Client: How does a binder grip a mostly helical surface where small nonpolar side chains lie among serines, a glutamine and charged residues? The target is the bacteriocin immunity protein of Lacticaseibacillus camelliae, and the design is a 90-residue minibinder.

Target sequence: MMSKDKAPNLLQQVDQLLADDATPAKEVAILQSAKADLTKHVYEPRVAADLQRQLSPLAARGQLSSAGVHFLSWLAASYHGWGQRGMGMTEL

Starting binder: PSPRELERRFRHQMPVLNWFLPKIRRFERARLSRRDRRREAEILYELAYYFREYFRRLLELMKKMPPAGEIRRVIRILERILRRLRRIIQ

Backbone model:
Amino acid sequence: MMSKDKAPNLLQQVDQLLADDATPAKEVAILQSAKADLTKHVYEPRVAADLQRQLSPLAARGQLSSAGVHFLSWLAASYHGWGQRGMGMTEL
Amino acid sequence: PSPRELERRFRHQMPVLNWFLPKIRRFERARLSRRDRRREAEILYELAYYFREYFRRLLELMKKMPPAGEIRRVIRILERILRRLRRIIQ
């Protein structure tokens, strides 16, 4: 789905990271899984919650790239519903 | 590692912590079933544990550098979070 000015679409963000040669292999694997889900039209907030769940252990260990950290922050700012389950905590 | 590299590691990890701490606050306010609350607490506990270990290792290298006081404060916050989550998991 084409994004408006408030947020670029999730697939575009994922593709940008996958095109970056500096993206570490563990992040590539997670991003490729998310891209596959998005291509199958999985509900985007669910994909965003899954991304946060998968990236956050790397982040906590200090193993997430700087681009990955910015992406994690962007995900949290763009998607905050509990309807996704897992790490997707509700904002009231 | 050089002082510049240590400061870089500190600056790199602080945004991740700023992503994490609001998740704790939201978790504490959430209306979850007992089972879902326990599952979420286990996930958050693992993250808080790794954050604490990261900052503990960083503190050992930076104990005489200006950020040391902030790192100690972060570790104390994470220790409180770990205790609260452990009570939920038990």

Consultant: It has to cover nonpolar patches while giving polar groups a partner or access to water. At the start, binder helix 1 offers H12, Q13, V16, W19, K23 and R26, and helix 2 offers E40, L47, Y50, F51 and Y54. Each variant is compared with the parent sequence, meaning the best design so far. However plausible, all structures and outcomes here are computed, not measured.

Client: What do the binder mutations R26→H, A30→W and F51→W do to the interaction?

Consultant: They are predicted to loosen it greatly. In the parent sequence, R26 rests against target M89, F51 covers target A60, and loop residue A30 has no lasting partner. The variant cannot be placed reliably. The bulky tryptophans may be hard to accommodate, but no single mutation can be blamed.

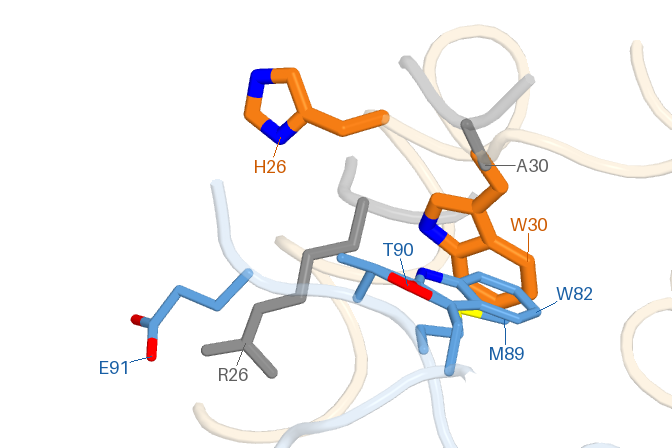
R26→H and A30→W overlaid on the parent pose near target W82, M89 and E91, with old side chains gray, new ones orange and target residues blue. Each close-up shows one of several predicted models, with close polar atoms joined by dashes; the discussion ignores those that don't recur across predictions.

Client: Suppose someone swaps in H12→M, Q13→D and R26→L. Is that an upgrade?

Consultant: No, a steep predicted downgrade. Binder H12 normally hydrogen-bonds to the backbone of target L64, and Q13 to that of target A59 and A60. Neither methionine nor aspartate has a side-chain donor for backbone carbonyls, which may explain why no clear binding mode emerges, though R26 changes too.

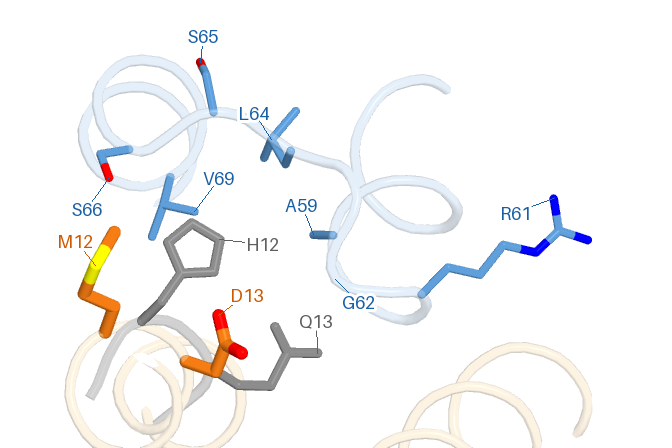
H12→M and Q13→D overlaid on the parent pose beside target A59, L64 and V69.

Client: What consequence do L47→E and Y50→E have?

Consultant: Modelled binding becomes much weaker. On helix 2, L47 lies against target S56 and P57; glutamate hydrogen-bonds to the serine but leaves the proline. E50 still touches target A60 and R61 but lacks tyrosine's hydrogen bond to that arginine. Binder Y54 gains contact with R61, while K23 loses its bond to target Q52. Partly burying these carboxylates probably costs more than it returns.

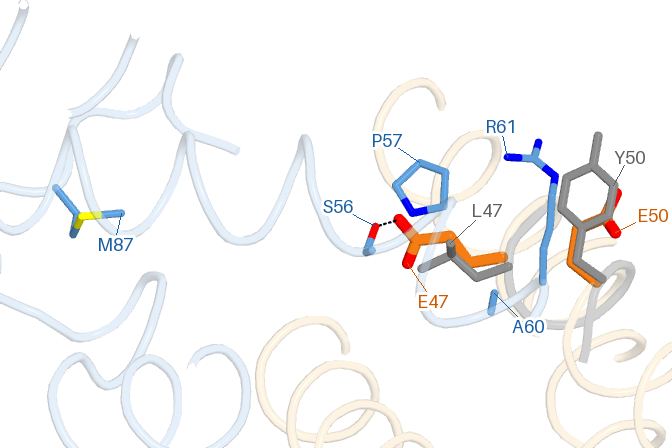
L47→E and Y50→E with target S56, P57, A60 and R61.

Client: Do R31→P and I43→E leave affinity intact?

Consultant: Predicted affinity actually increases, and this becomes the parent sequence. On helix 2, I43 only grazes target R53, whereas glutamate forms a salt bridge with it. Binder position 31 has no steady partner either way, though proline may stiffen its loop. The binder shifts, bringing L47 onto target A60 and breaking K23's bond to target Q52. The charge pairing is chemically sensible, but its share of the gain is unknown.

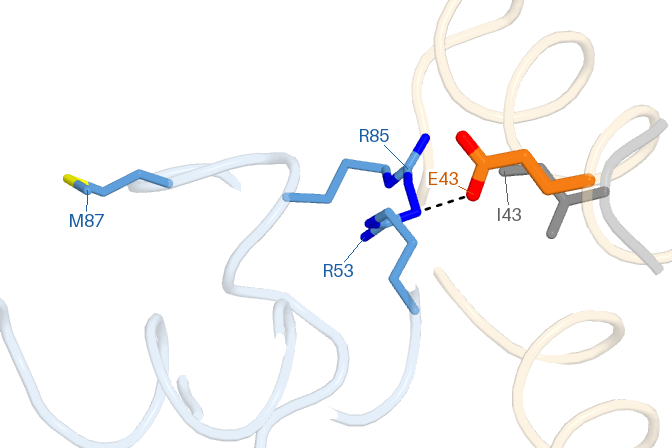
I43→E with target R53, R85 and M87.

Client: Characterise the effect of W19→Y, P22→R and A30→S.

Consultant: Strongly unfavourable in the prediction. On helix 1, W19 hydrogen-bonds to target Q52 and leans on S56 and L72. Tyrosine bonds to target Q52 and S56 and meets L72 and A76. Binder R22 finds no partner, S30 skims target W82 and G83, and a shift takes L47 off target A60. These contacts do not explain so large a loss.

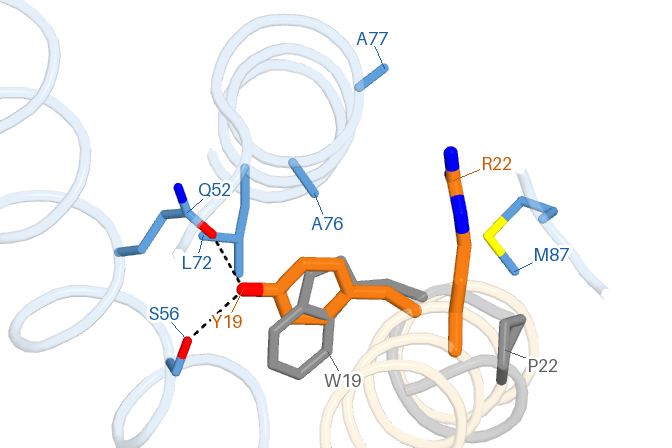
W19→Y and P22→R with target Q52, S56, L72 and A76.

Client: Would L47→M with F51→Y be an upgrade?

Consultant: No, a large computed downgrade, with no dependable placement. Binder L47 covers target S56, P57 and A60, and F51 also sits on A60. This patch may disfavour a more flexible chain, an added hydroxyl, or both.

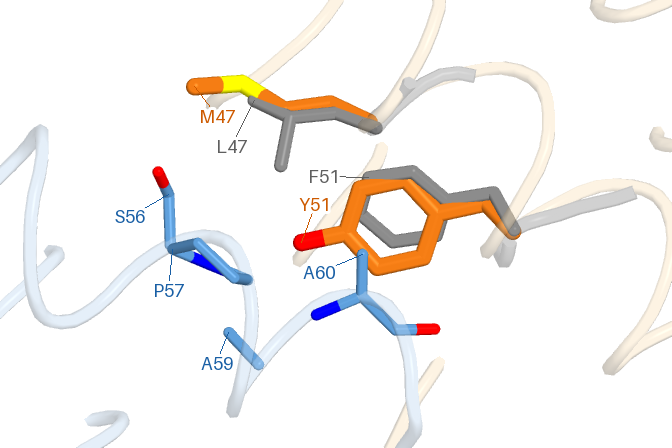
L47→M and F51→Y overlaid on the parent pose against target S56, P57 and A60.

Client: What follows for binding from V16→A and W19→Y?

Consultant: It is predicted to become stronger, so both mutations are carried forward. A16 keeps valine's contacts with target A59 and V69. Y19 keeps tryptophan's bond to target Q52 and its packing against S56 and L72, and also reaches target A76. Since the same tyrosine appears in a much poorer variant, context matters. Perhaps shrinking both neighbours on helix 1 allows a better fit as the binder shifts.

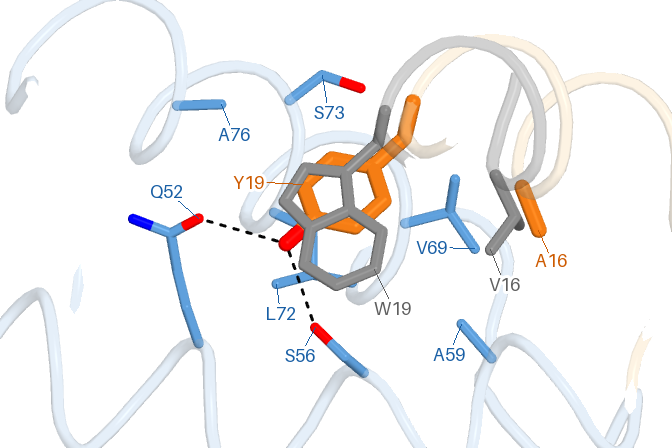
V16→A and W19→Y with target Q52, A59, V69, L72 and A76.

Client: Does affinity survive F27→I, D36→I and L47→M?

Consultant: No, expected affinity drops sharply, and the binding mode is uncertain. In the parent sequence, F27 touches target W82, L47 lies on target S56 and P57, and D36 has no regular contact. L47→M recurs in heavy losses, which casts suspicion on it without isolating it.

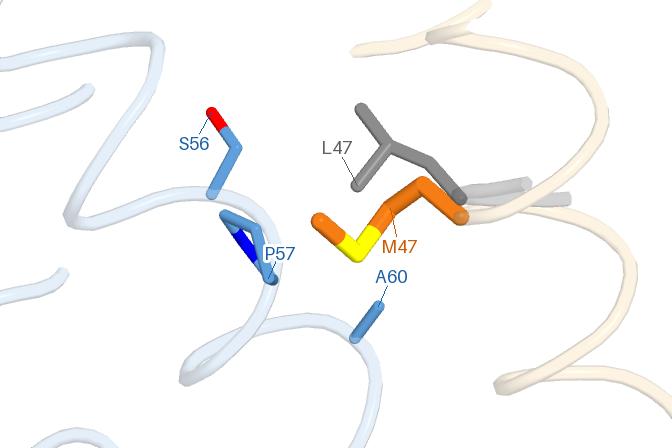
L47→M overlaid on the parent pose near target S56, P57 and A60.

Client: Say what R26→E and A30→S do to the interaction.

Consultant: Nothing notable; the modelled interaction holds, and the parent sequence stays. Binder R26 now rests on target H80, and A30 on target W82. Both contacts vanish, as does F27's with W82, while Y19 gains packing against target Q52. This edge of the interface seems to contribute little.

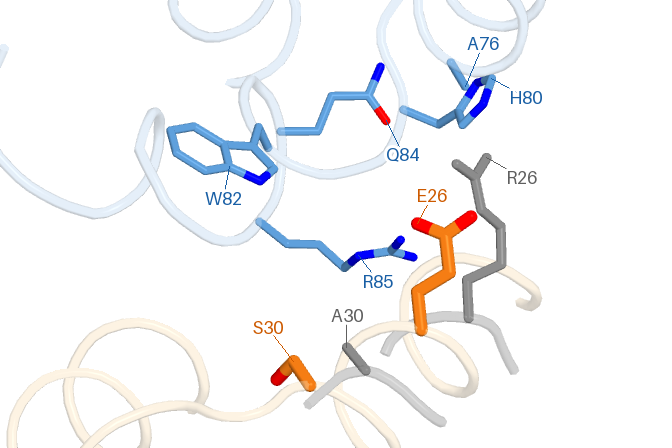
R26→E and A30→S with target H80, W82 and R85.

Client: Suppose R26→E comes with K64→H instead. An upgrade?

Consultant: More of a wash, as predicted. E26 leaves target H80 and only brushes G81 and W82, while binder loop position 64 has no steady contact before or after. Binder E40 gains a salt bridge to target R85, and Y19 presses on target Q52, without evident benefit.

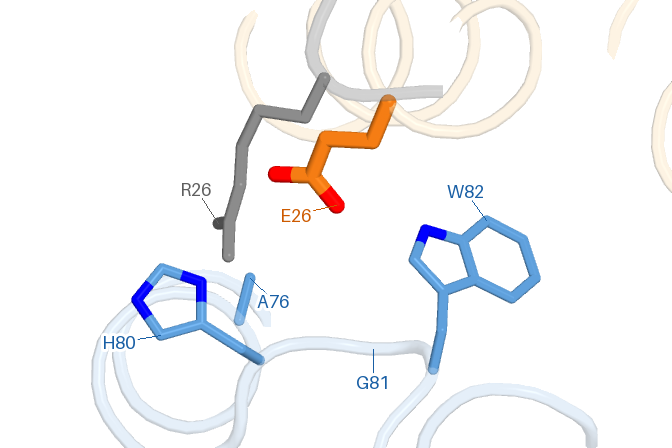
R26→E with target H80, G81 and W82.

Client: What consequence do R26→E, P31→R and D36→E have?

Consultant: Essentially none for computed binding. E26 again trades target H80 for a glancing touch on G81 and W82. Binder positions 31 and 36 remain without stable partners. Restoring arginine at 31 suggests that the proline is dispensable in this setting.

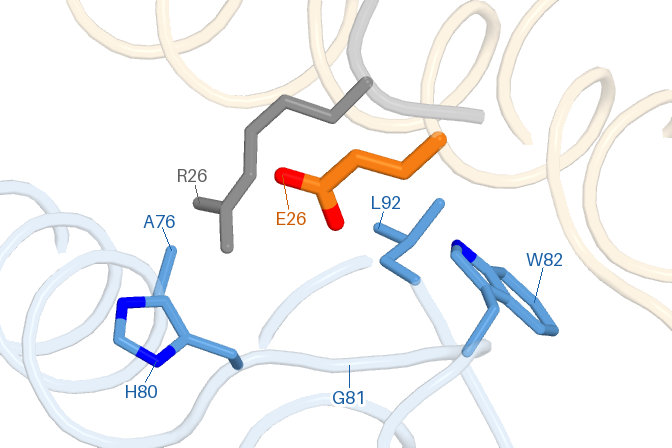
R26→E with target H80, G81, W82 and L92.

Client: Do R26→E and R29→Q leave affinity intact?

Consultant: Yes, predicted affinity is about the same, so the parent sequence stands. E26 makes the same exchange, and position 29 on helix 1 stays unengaged. Apparently neither binder arginine is needed for its charge.

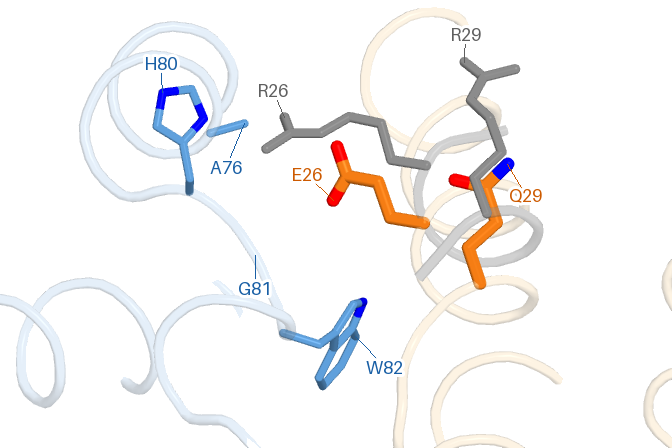
R26→E and R29→Q with target H80, G81 and W82.

Client: How would you characterise L32→I, E40→Q and F51→E?

Consultant: Very unfavourable: predicted binding suffers, and no convincing complex emerges. In the parent sequence, loop residue L32 grazes target W82, E40 lies against it, and F51 covers target A60. Putting a charge where a ring meets that alanine's methyl group is a likely cause, though the other mutations may contribute.

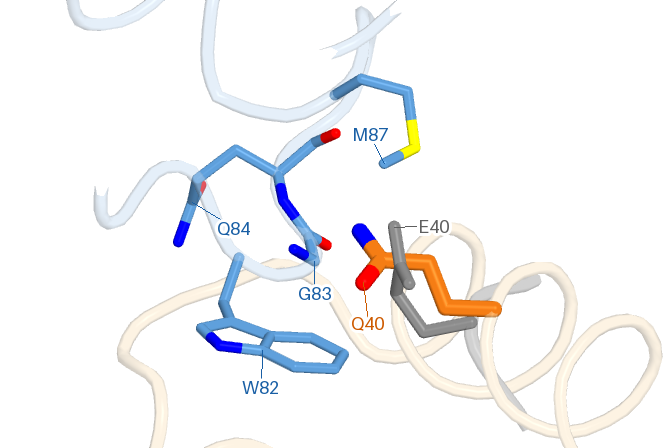
E40→Q overlaid on the parent pose near target W82, G83 and Q84.

Client: What do A16→E and D36→N do to the interaction?

Consultant: They are expected to loosen it severely, leaving no trustworthy placement. Binder A16 faces the nonpolar target residues A59 and V69, whereas D36 has no lasting contact. Valine and alanine both fit at 16, so glutamate is probably too long or too polar for that space.

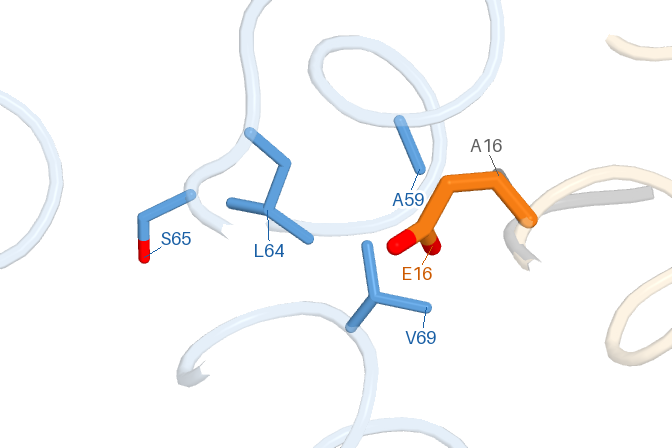
A16→E overlaid on the parent pose among target A59, L64 and V69.

Client: Would swapping in P15→R, R26→E and Y50→D be an upgrade?

Consultant: Yes, a predicted upgrade, and all three enter the parent sequence. D50 stays against target A60 and R61, replacing tyrosine's hydrogen bond to R61 with a salt bridge. P15 only skims target V69, and arginine skims S66 as well; removing proline may also steady helix 1. E26 leaves target H80 and approaches target E91, a potentially repulsive pairing. As the binder shifts, H12 settles onto target S66 and V69, and A16 leaves target A59.

The salt bridge is an appealing explanation, since the earlier glutamate at 50 forms none, but neither variant isolates that position.

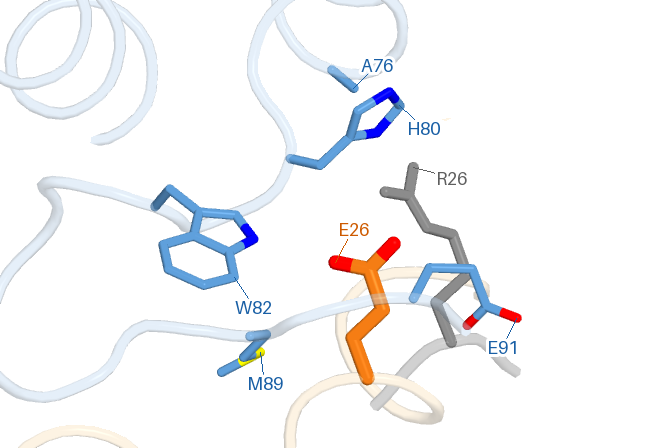
R26→E with target H80, W82, M89 and E91.

Client: What consequence do F27→M and E43→L have?

Consultant: Modelled binding is practically unchanged, and neither is kept. Binder position 27 now has no steady contact with either side chain. Leucine at 43 gives up the salt bridge to target R53, so that pairing appears unnecessary here, despite arriving with an earlier gain.

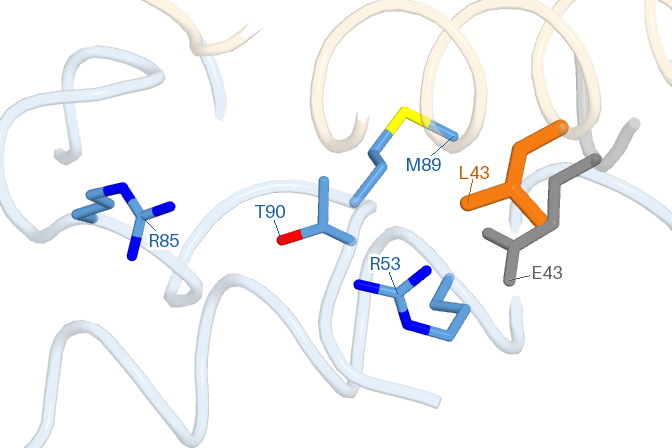
E43→L with target R53, R85 and M89.

Client: Which design comes out best overall?

Consultant: The one carrying P15→R, V16→A, W19→Y, R26→E, R31→P, I43→E and Y50→D, which is predicted to bind far better than the start.

Final binder: PSPRELERRFRHQMRALNYFLPKIREFERAPLSRRDRRREAEELYELAYDFREYFRRLLELMKKMPPAGEIRRVIRILERILRRLRRIIQ

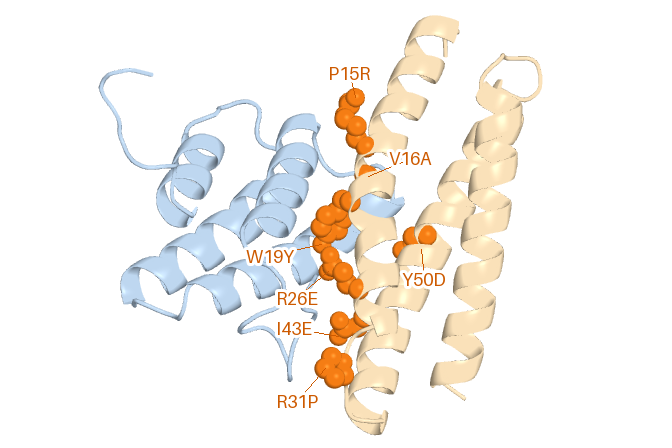
The whole final complex, with the target pale blue, the binder pale orange and side chains that differ from the start as orange spheres.

Client: So what does this target want from a binder?

Consultant: On helix 1, the predictions favour hydrogen-bond donors like H12 and Q13 for the target backbone at L64, A59 and A60. They favour a small nonpolar residue at 16 against target V69, together with a hydrogen-bonding aromatic at 19 that reaches target Q52 and L72. Alanine and tyrosine serve well as a pair.

On helix 2, they favour leucine at 47 over target S56 and P57, and phenylalanine at 51 over target A60. The best design also has aspartate at 50 paired with target R61, and Y54 lying along target R61 and G62. Binder positions 26, 31 and 43 look more forgiving.

The predictions argue against acidic residues at binder positions 13, 16, 47 and 51, and suggest caution with even conservative swaps at 47 and 51, although each warning rests on combined mutations. Charge seems best placed where it meets an opposite charge or stays in water.